# Nanobody substitutions against a thioredoxin family protein

The target is a thioredoxin family protein from *Paenibacillus yanchengensis*.

Target sequence: MSVVVLTESNFYSTIGTGVALVDFWAPWCGPCLIQLDVTEELDTEMGDDVVFGKVNIDEELDFVIELGVNAIPTIIIFKNGQPVDTMSGILSKAVLKQKLDSYL

Starting nanobody (numbered sequentially, not by an antibody scheme): DVQLQESGGGLVQAGGSLRLSCAASGSIDGFRFMGWWRQAPGKEREFVARINGRKTEKLADSVKGRFTISIDSAENTLALQMNRLKPEDTAVYYCFAGDFTFYWGQGTQVTVSS

Backbone model:
């Protein structure tokens, strides 16, 4: 399991069932790169139970704004295609793991 | 805090032109994204045009060939030149600027009469 590259075209089909964590980032955003490392680690540990995806806002800005994202880094957790948690800033692996476990 | 202020909206007949301007309280050259979104009554906010800091431009298909986005570094403003306006261009136009955080202006009304 590796973190899925999400675009508007594959977003809803990818996160539509179960629990998904989506990491909104940009290549020029240093804090986002730190957060992506955490997301990759979580995918290694929980990827059988949780779908992990990432959206590059440089390529998907219009869609990202439609989703209600107003800052990066941002993580949104989805359950069965519905957003259940939106978190901005850098979040630790422990915090994210606990939140993901609570939605499983 | 970044403050964005739009100007240049108004009423215009179909086929006419308007130029919107957006002034920023900080240096406009420092943002990764700058652009314009619009919202017609009863509709969701939709993308119109944006420019990345490298001056890479993107326009919505519905305005391509009619609208031009530009940055005036000397005046510290973002501009939207709107030509051959149509009634369906009627909306509140919002200036957008972003890097880690996304900032919106208050909006300026553009009304295109037939």
């Amino acid at each position: 399991m590796s973190v899925v590259v999400l675009t508007e075209s594959n977003f809803y089909s990818t996160i539509g069932t179960g629990v998904a964590l989506v990491d909104f980032w940009a290549p020029w955003c240093g804090p986002c790169l730190i957060q992506l490392d955490v997301t990759e680690e979580l995918d290694t540990e929980m990827g059988d139970d949780v779908v992990f995806g990432k959206v590059n806002i440089d390529e998907e800005l219009d869609f990202v704004i439609e989703l209600g994202v107003n800052a990066i880094p941002t993580i949104i957790i989805f359950k069965n295609g519905q957003p259940v948690d939106t978190m901005s800033g850098i979040l630790s692996k422990a915090v994210l793991k606990q939140k993901l476990d609570s939605y499983l | 805090d970044v403050q964005l202020q739009e100007s240049g909206g108004g009423l215009v007949q179909a086929g006419g032109s308007l130029r919107l301007s957006c002034a920023a309280s900080g240096s406009i050259d420092g943002f990764r994204f700058m652009g314009w979104w619009r919202q017609a009554p009863g509709k969701e906010r939709e993308f119109v045009a944006r420019i990345n800091g490298r001056k890479t431009e993107k326009l919505a298909d519905s305005v391509k060939g009619r609208f031009t986005i530009s940055i005036d570094s000397a005046e510290n403003t973002l501009a939207l030149q709107m030509n051959r306006l149509k009634p369906e261009d009627t909306a509140v136009y919002y200036c957008f600027a972003g890097d880690f955080t996304f900032y919106w202006g208050q909006g300026t009304q553009v009304t295109v009469s037939s």

All structures and all gains or losses in binding are computational predictions, with no measurement to confirm them.

## 1. R32Q, D99T, F102H

This design is predicted to bind more weakly than the starting nanobody. In the starting complex, CDR1 residue R32 lies against target W28, while CDR3 residue F102 packs against target I57, L61, V69 and N70. Histidine is more polar and may suit that largely hydrophobic patch poorly, although the variant has no reliable pose to show this.

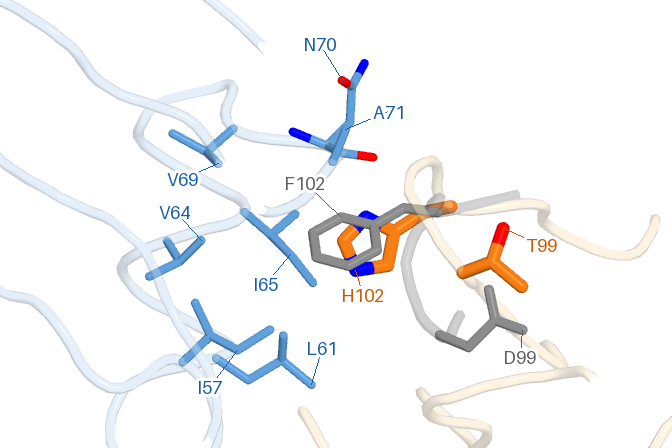
F102H and D99T near target I57, L61, V69 and N70, with old side chains gray, new ones orange and target residues blue. Only one of the repeated predictions is pictured each time, with dashes for its possible hydrogen bonds; only those that persist from model to model count as bonds in the text.

## 2. R32L, F33Y, F96Y, F100Y

Binding is again predicted to be weaker, and the pose is uncertain. The original F33 contacts target W28, I57, D58 and L61; F96 contacts target L61 and I65; and F100 contacts target W28 and C29. Each tyrosine adds a hydroxyl that could be costly to bury.

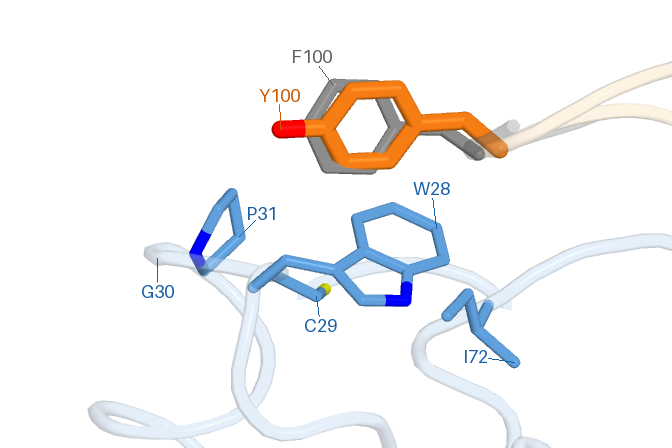
F100Y beside target W28, C29 and I72.

## 3. R32I, F33Y, T101S, F102Y

The variant is predicted to bind more weakly than the start. Binder T101 only grazes target N70 and A71, so hydroxyls on the well-packed rings at 33 and 102, or the loss of R32, are likelier causes. No dependable pose distinguishes them.

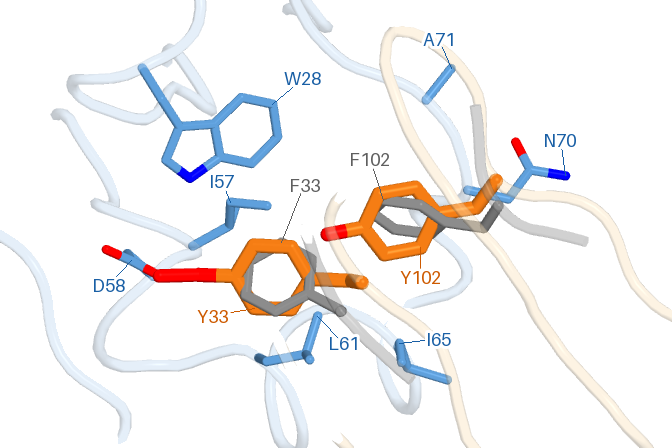
F102Y and F33Y with target W28, I57, L61 and N70.

## 4. F96V, F100I, F102W

These CDR3 substitutions are also predicted to weaken binding. All retain hydrophobic character, but valine shortens the reach toward target L61 and I65, isoleucine branches near the backbone, and tryptophan needs more room. Shape may therefore matter, though the placement is unresolved.

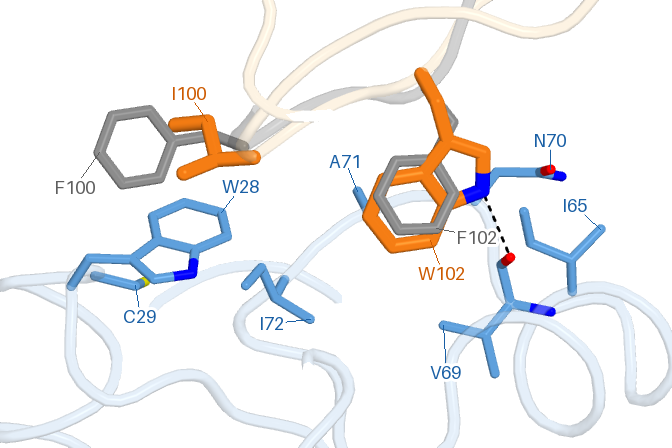
F102W and F100I near target W28, C29, V69 and N70.

## 5. R32K, F33I, D99A, F100L

This design is predicted to bind much more tightly and becomes the running best, with all four substitutions carried forward. K32 still lies against target W28, and I33 keeps target W28 and L61 while giving up I57 and D58. L100 loses target W28 but retains C29 and the backbone hydrogen bond to I72. A99, like the aspartate, only brushes target W28 and I72.

The reduced contacts do not explain the gain. Removing a charge beside hydrophobic residues or relieving crowding around target W28 could contribute.

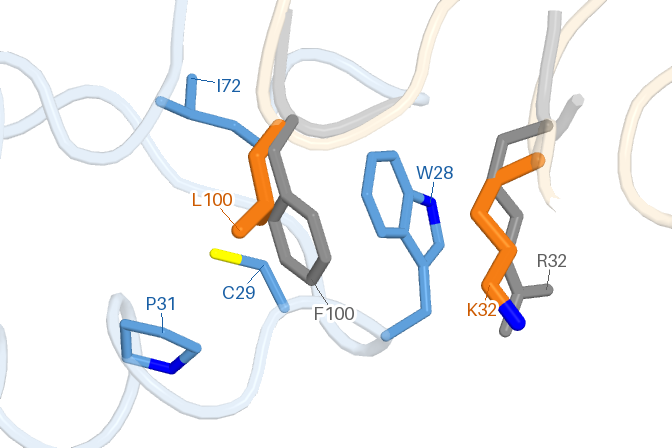
F100L and R32K with target W28, C29, P31 and I72.

## 6. L100G, T101D, F102Y

The variant is predicted to bind much more weakly than design 5 and has no reliable pose. In the running best, binder residues 100 and 102 form backbone hydrogen bonds to target I72 and N70, respectively. Glycine removes the side chain that meets target C29 and may loosen this segment, while aspartate adds a charge within it.

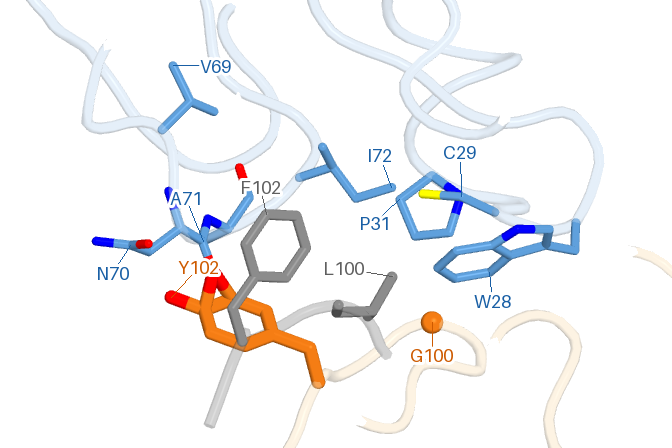
F102Y and L100G near target C29, V69, N70 and I72.

## 7. K32R, F96H, A99I

Here the prediction is weaker binding. R32 keeps target W28 and I99 barely reaches it, but H96 loses target L61 and retains only I65. Binder W37 also loses target L61, and F102 exchanges target L61 and V69 for A71 and I72. Poorer coverage of L61 is a plausible cause.

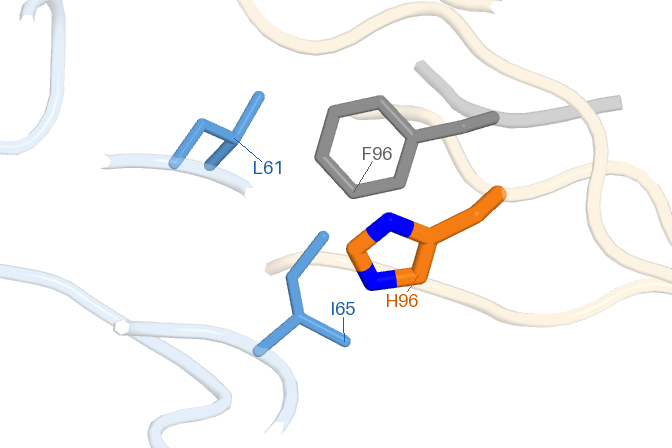
F96H beside target L61 and I65.

## 8. M34L, G98A, T101N

This design is predicted to bind more tightly and replaces design 5 as the running best. Binder positions 34 and 98 make no persistent target contact before or after, and N101 skims target N70 and A71 as threonine did. Binder F102 gains contact with target A71. The benefit may be indirect, for example through alanine restricting CDR3 flexibility.

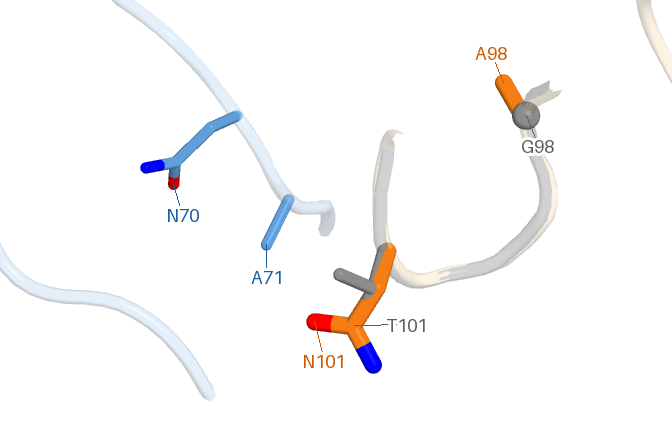
T101N and G98A with target N70 and A71.

## 9. I33A, R50G, L100F, F102E

Much weaker binding is predicted relative to design 8, without a trustworthy pose. Alanine trims the side chain that meets target W28 and L61. Glycine removes CDR2 residue R50's packing on target L61 and its hydrogen bond to the D58 backbone. Glutamate brings a charge toward target I57 and V69, probably an unfavorable setting.

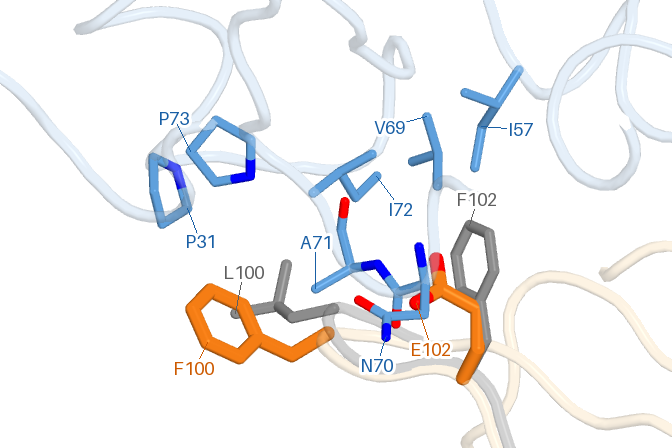
F102E and L100F, laid onto the earlier design's pose, near target P31, I57, V69 and I72.

## 10. I33V, R50H, A99I, N101F

This combination is likewise predicted to bind much more weakly. Shorter side chains at 33 and 50 may fall short of target W28, D58 and L61, while larger ones at the peripheral positions 99 and 101 may disturb CDR3. The uncertain pose leaves both explanations open.

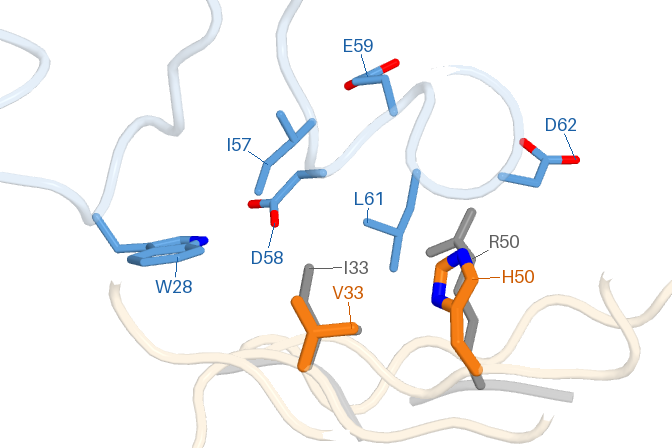
I33V and R50H near target W28, D58 and L61.

## 11. R50I, K58N, A99R

The design is predicted to bind more weakly. I50 makes neither of arginine's contacts with target D58 and L61, and binder N52 loses its hydrogen bond to the target D58 backbone. Binder position 58 has no stable contact either way, and R99 remains marginal. A new hydrogen bond from framework W37 to target D62 apparently does not compensate.

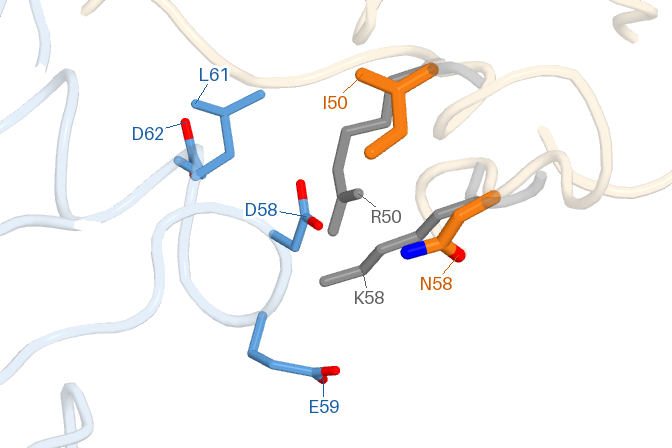
R50I and K58N with target D58, L61 and D62.

## 12. K32R, L100M, F102L

Binding is predicted to weaken. R32 keeps target W28, M100 shifts from target C29 to P31, and both CDR3 backbone hydrogen bonds persist. L102, however, loses target I57, V69 and A71 and touches only N70, suggesting that this patch needs the broader phenylalanine ring.

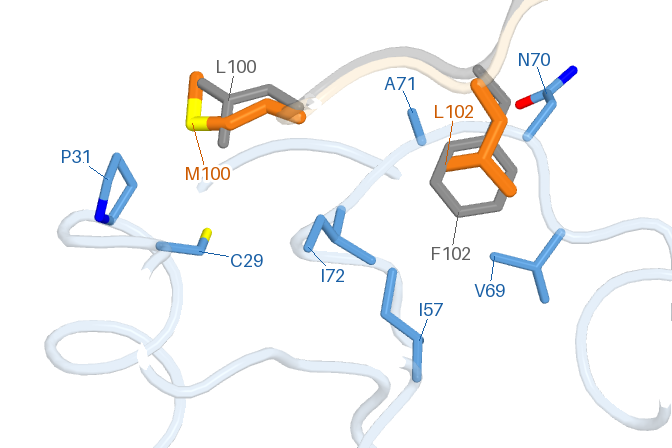
F102L and L100M near target C29, P31, I57 and V69.

## 13. A99L, L100P, F102Y

The variant is predicted to bind much more weakly, and its placement is unreliable. Proline lacks a backbone NH and constrains the chain, which could disrupt the pairing of binder residue 100 with target I72. A hydroxyl at 102 and added bulk at 99 may also contribute.

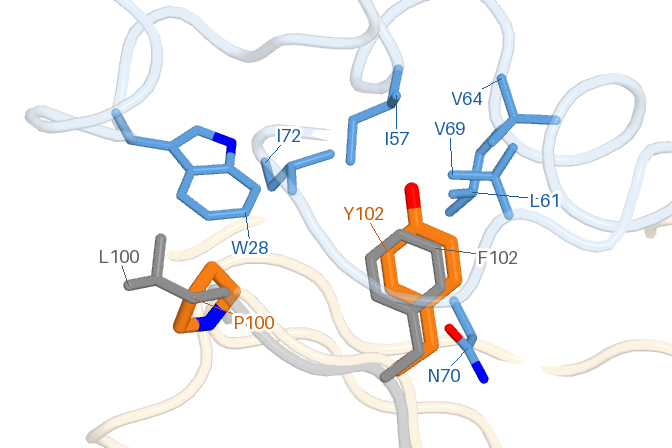
F102Y and L100P with target I57, V69, N70 and I72.

## 14. F96I, A99M, L100F

This design is predicted to bind more weakly than the running best. M99 now packs against target W28, F100 adds target P31, and binder K58 forms a salt bridge with target D62. However, I96 loses target L61 and binder I33 loses target W28. These losses may outweigh the additions.

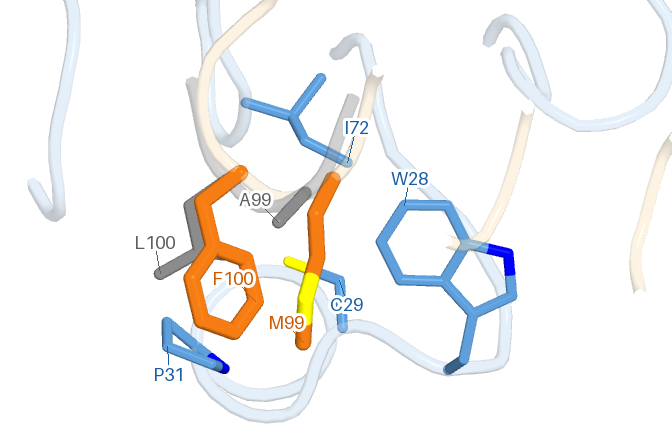
L100F and A99M beside target W28, C29 and P31.

## 15. G30S, K32R, I33F, L100F

Weaker binding is predicted for this partial reversion. F33 regains target I57 and D58, F100 regains target W28, R32 keeps W28, and S30 stays off the interface. Binder N52 loses its hydrogen bond to target D58. Together with design 5, this suggests that the original residues at 32, 33 and 100 fit less well as a group, despite touching more of the target.

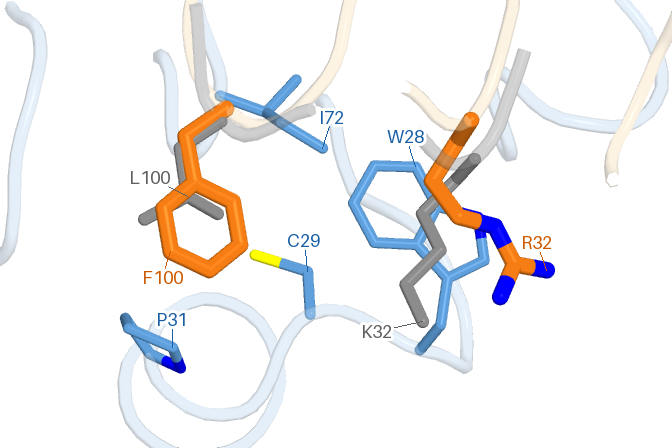
L100F and K32R with target W28, C29, P31 and I72.

## 16. I33F, N52Y, F96G

The design is predicted to bind much more weakly and yields no dependable pose. Glycine removes the ring covering target L61 and I65. Tyrosine replaces the asparagine that hydrogen-bonds to target D58 and, together with F33, might crowd that region.

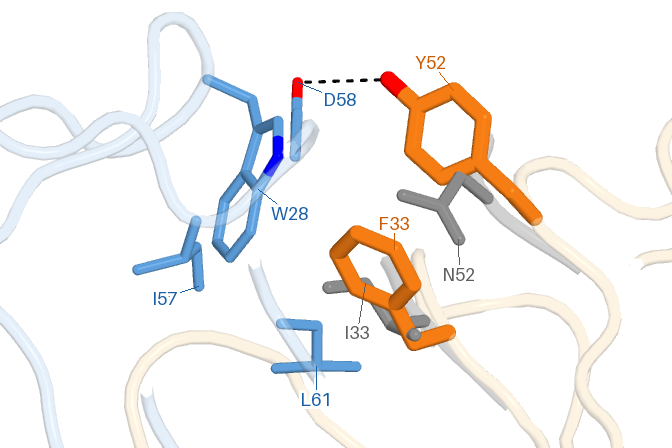
I33F and N52Y near target W28, I57, D58 and L61.

## 17. I33G, F96E, N101D, F102W

These substitutions are predicted to weaken binding greatly. Glycine removes packing against target W28 and L61, while glutamate puts a charge by hydrophobic L61 and I65, close to acidic D62. Both are plausible penalties, but the pose is too uncertain to separate them from the changes at 101 and 102.

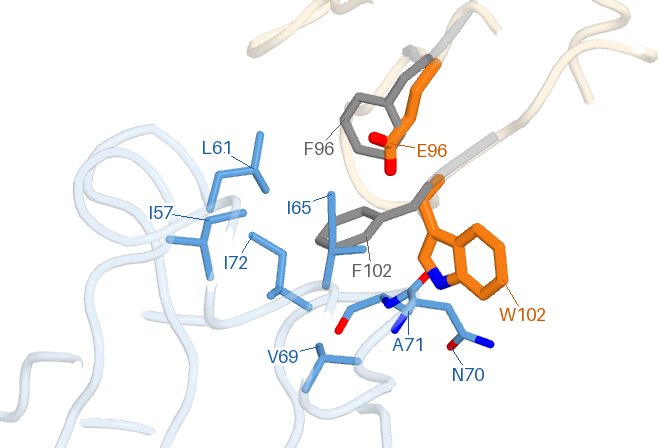
F102W and F96E, laid onto the earlier design's pose, near target L61, I65, V69 and N70.

## 18. N52I, R54G, T56D

This CDR2 variant is predicted to bind more tightly than design 8 and becomes the running best. I52 packs against target D58 in place of asparagine's hydrogen bond to its backbone. Positions 54 and 56 make no lasting target contact before or after. Binder I33 gains target I57, and W37 gains a hydrogen bond to target D62, suggesting a better seating of the interface that cannot be assigned to one substitution.

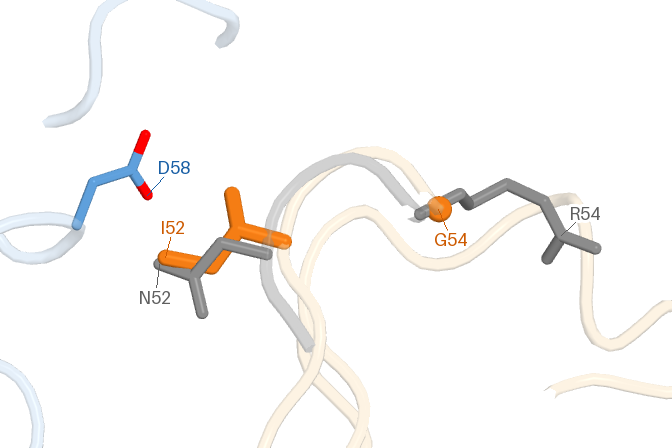
N52I and R54G with target D58.

## 19. K32Y, I52Y, F96V, L100M

The variant is predicted to bind much more weakly than design 18, with no reliable pose. Tyrosines add bulk beside target W28 and D58, methionine alters the contact at target C29, and valine may leave target L61 and I65 poorly covered.

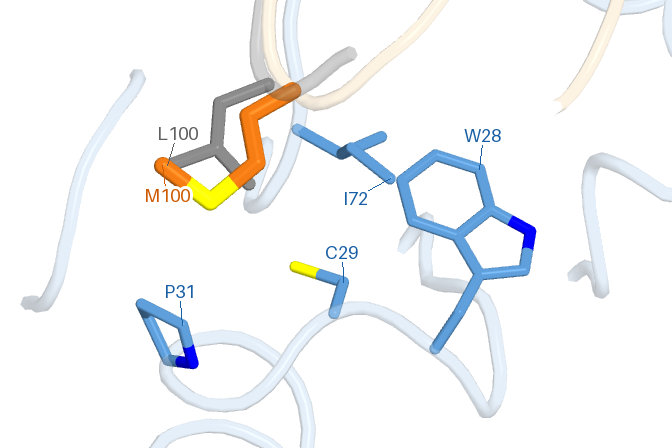
L100M near target W28, C29, P31 and I72.

## Final design and target preferences

Design 18 is the best overall. It combines the substitutions of designs 5, 8 and 18, has a confidently modelled interface, and is predicted to bind much more tightly than the start.

Final sequence: DVQLQESGGGLVQAGGSLRLSCAASGSIDGFKILGWWRQAPGKEREFVARIIGGKDEKLADSVKGRFTISIDSAENTLALQMNRLKPEDTAVYYCFAAALNFYWGQGTQVTVSS

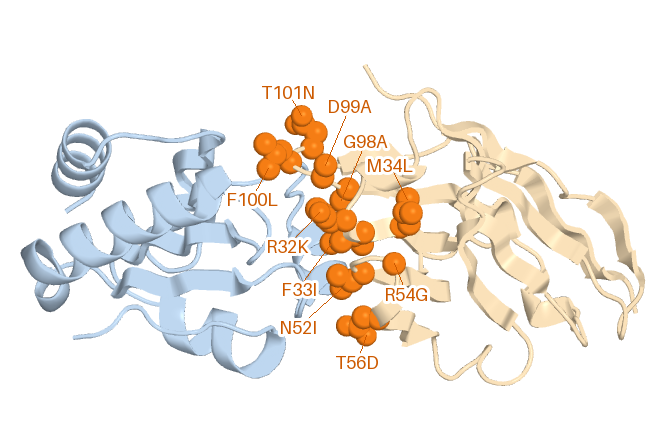
The final complex, with the target pale blue, the binder pale orange and side chains that differ from the start as orange spheres.

The predictions favor hydrophobic coverage of the target's helical L61 and I65 by binder F96 and W37, with W104 also on I65 and W37 hydrogen-bonding to target D62. They favor phenylalanine at binder 102 against target I57, V69, N70 and A71, and a CDR3 backbone that pairs with target I72 and N70 through residues 100 and 102.

Elsewhere, the favored side chains are non-aromatic: K32 on target W28, I33 on target W28, I57 and L61, I52 on target D58, and L100 on target C29, beside a small A99.

The predictions argue against replacing F96, F102 or R50, shrinking I33, enlarging A99, or placing glycine or proline at 100. Every design with such a change is predicted to bind more weakly, although each also carries other substitutions, so these preferences remain inferences from combinations.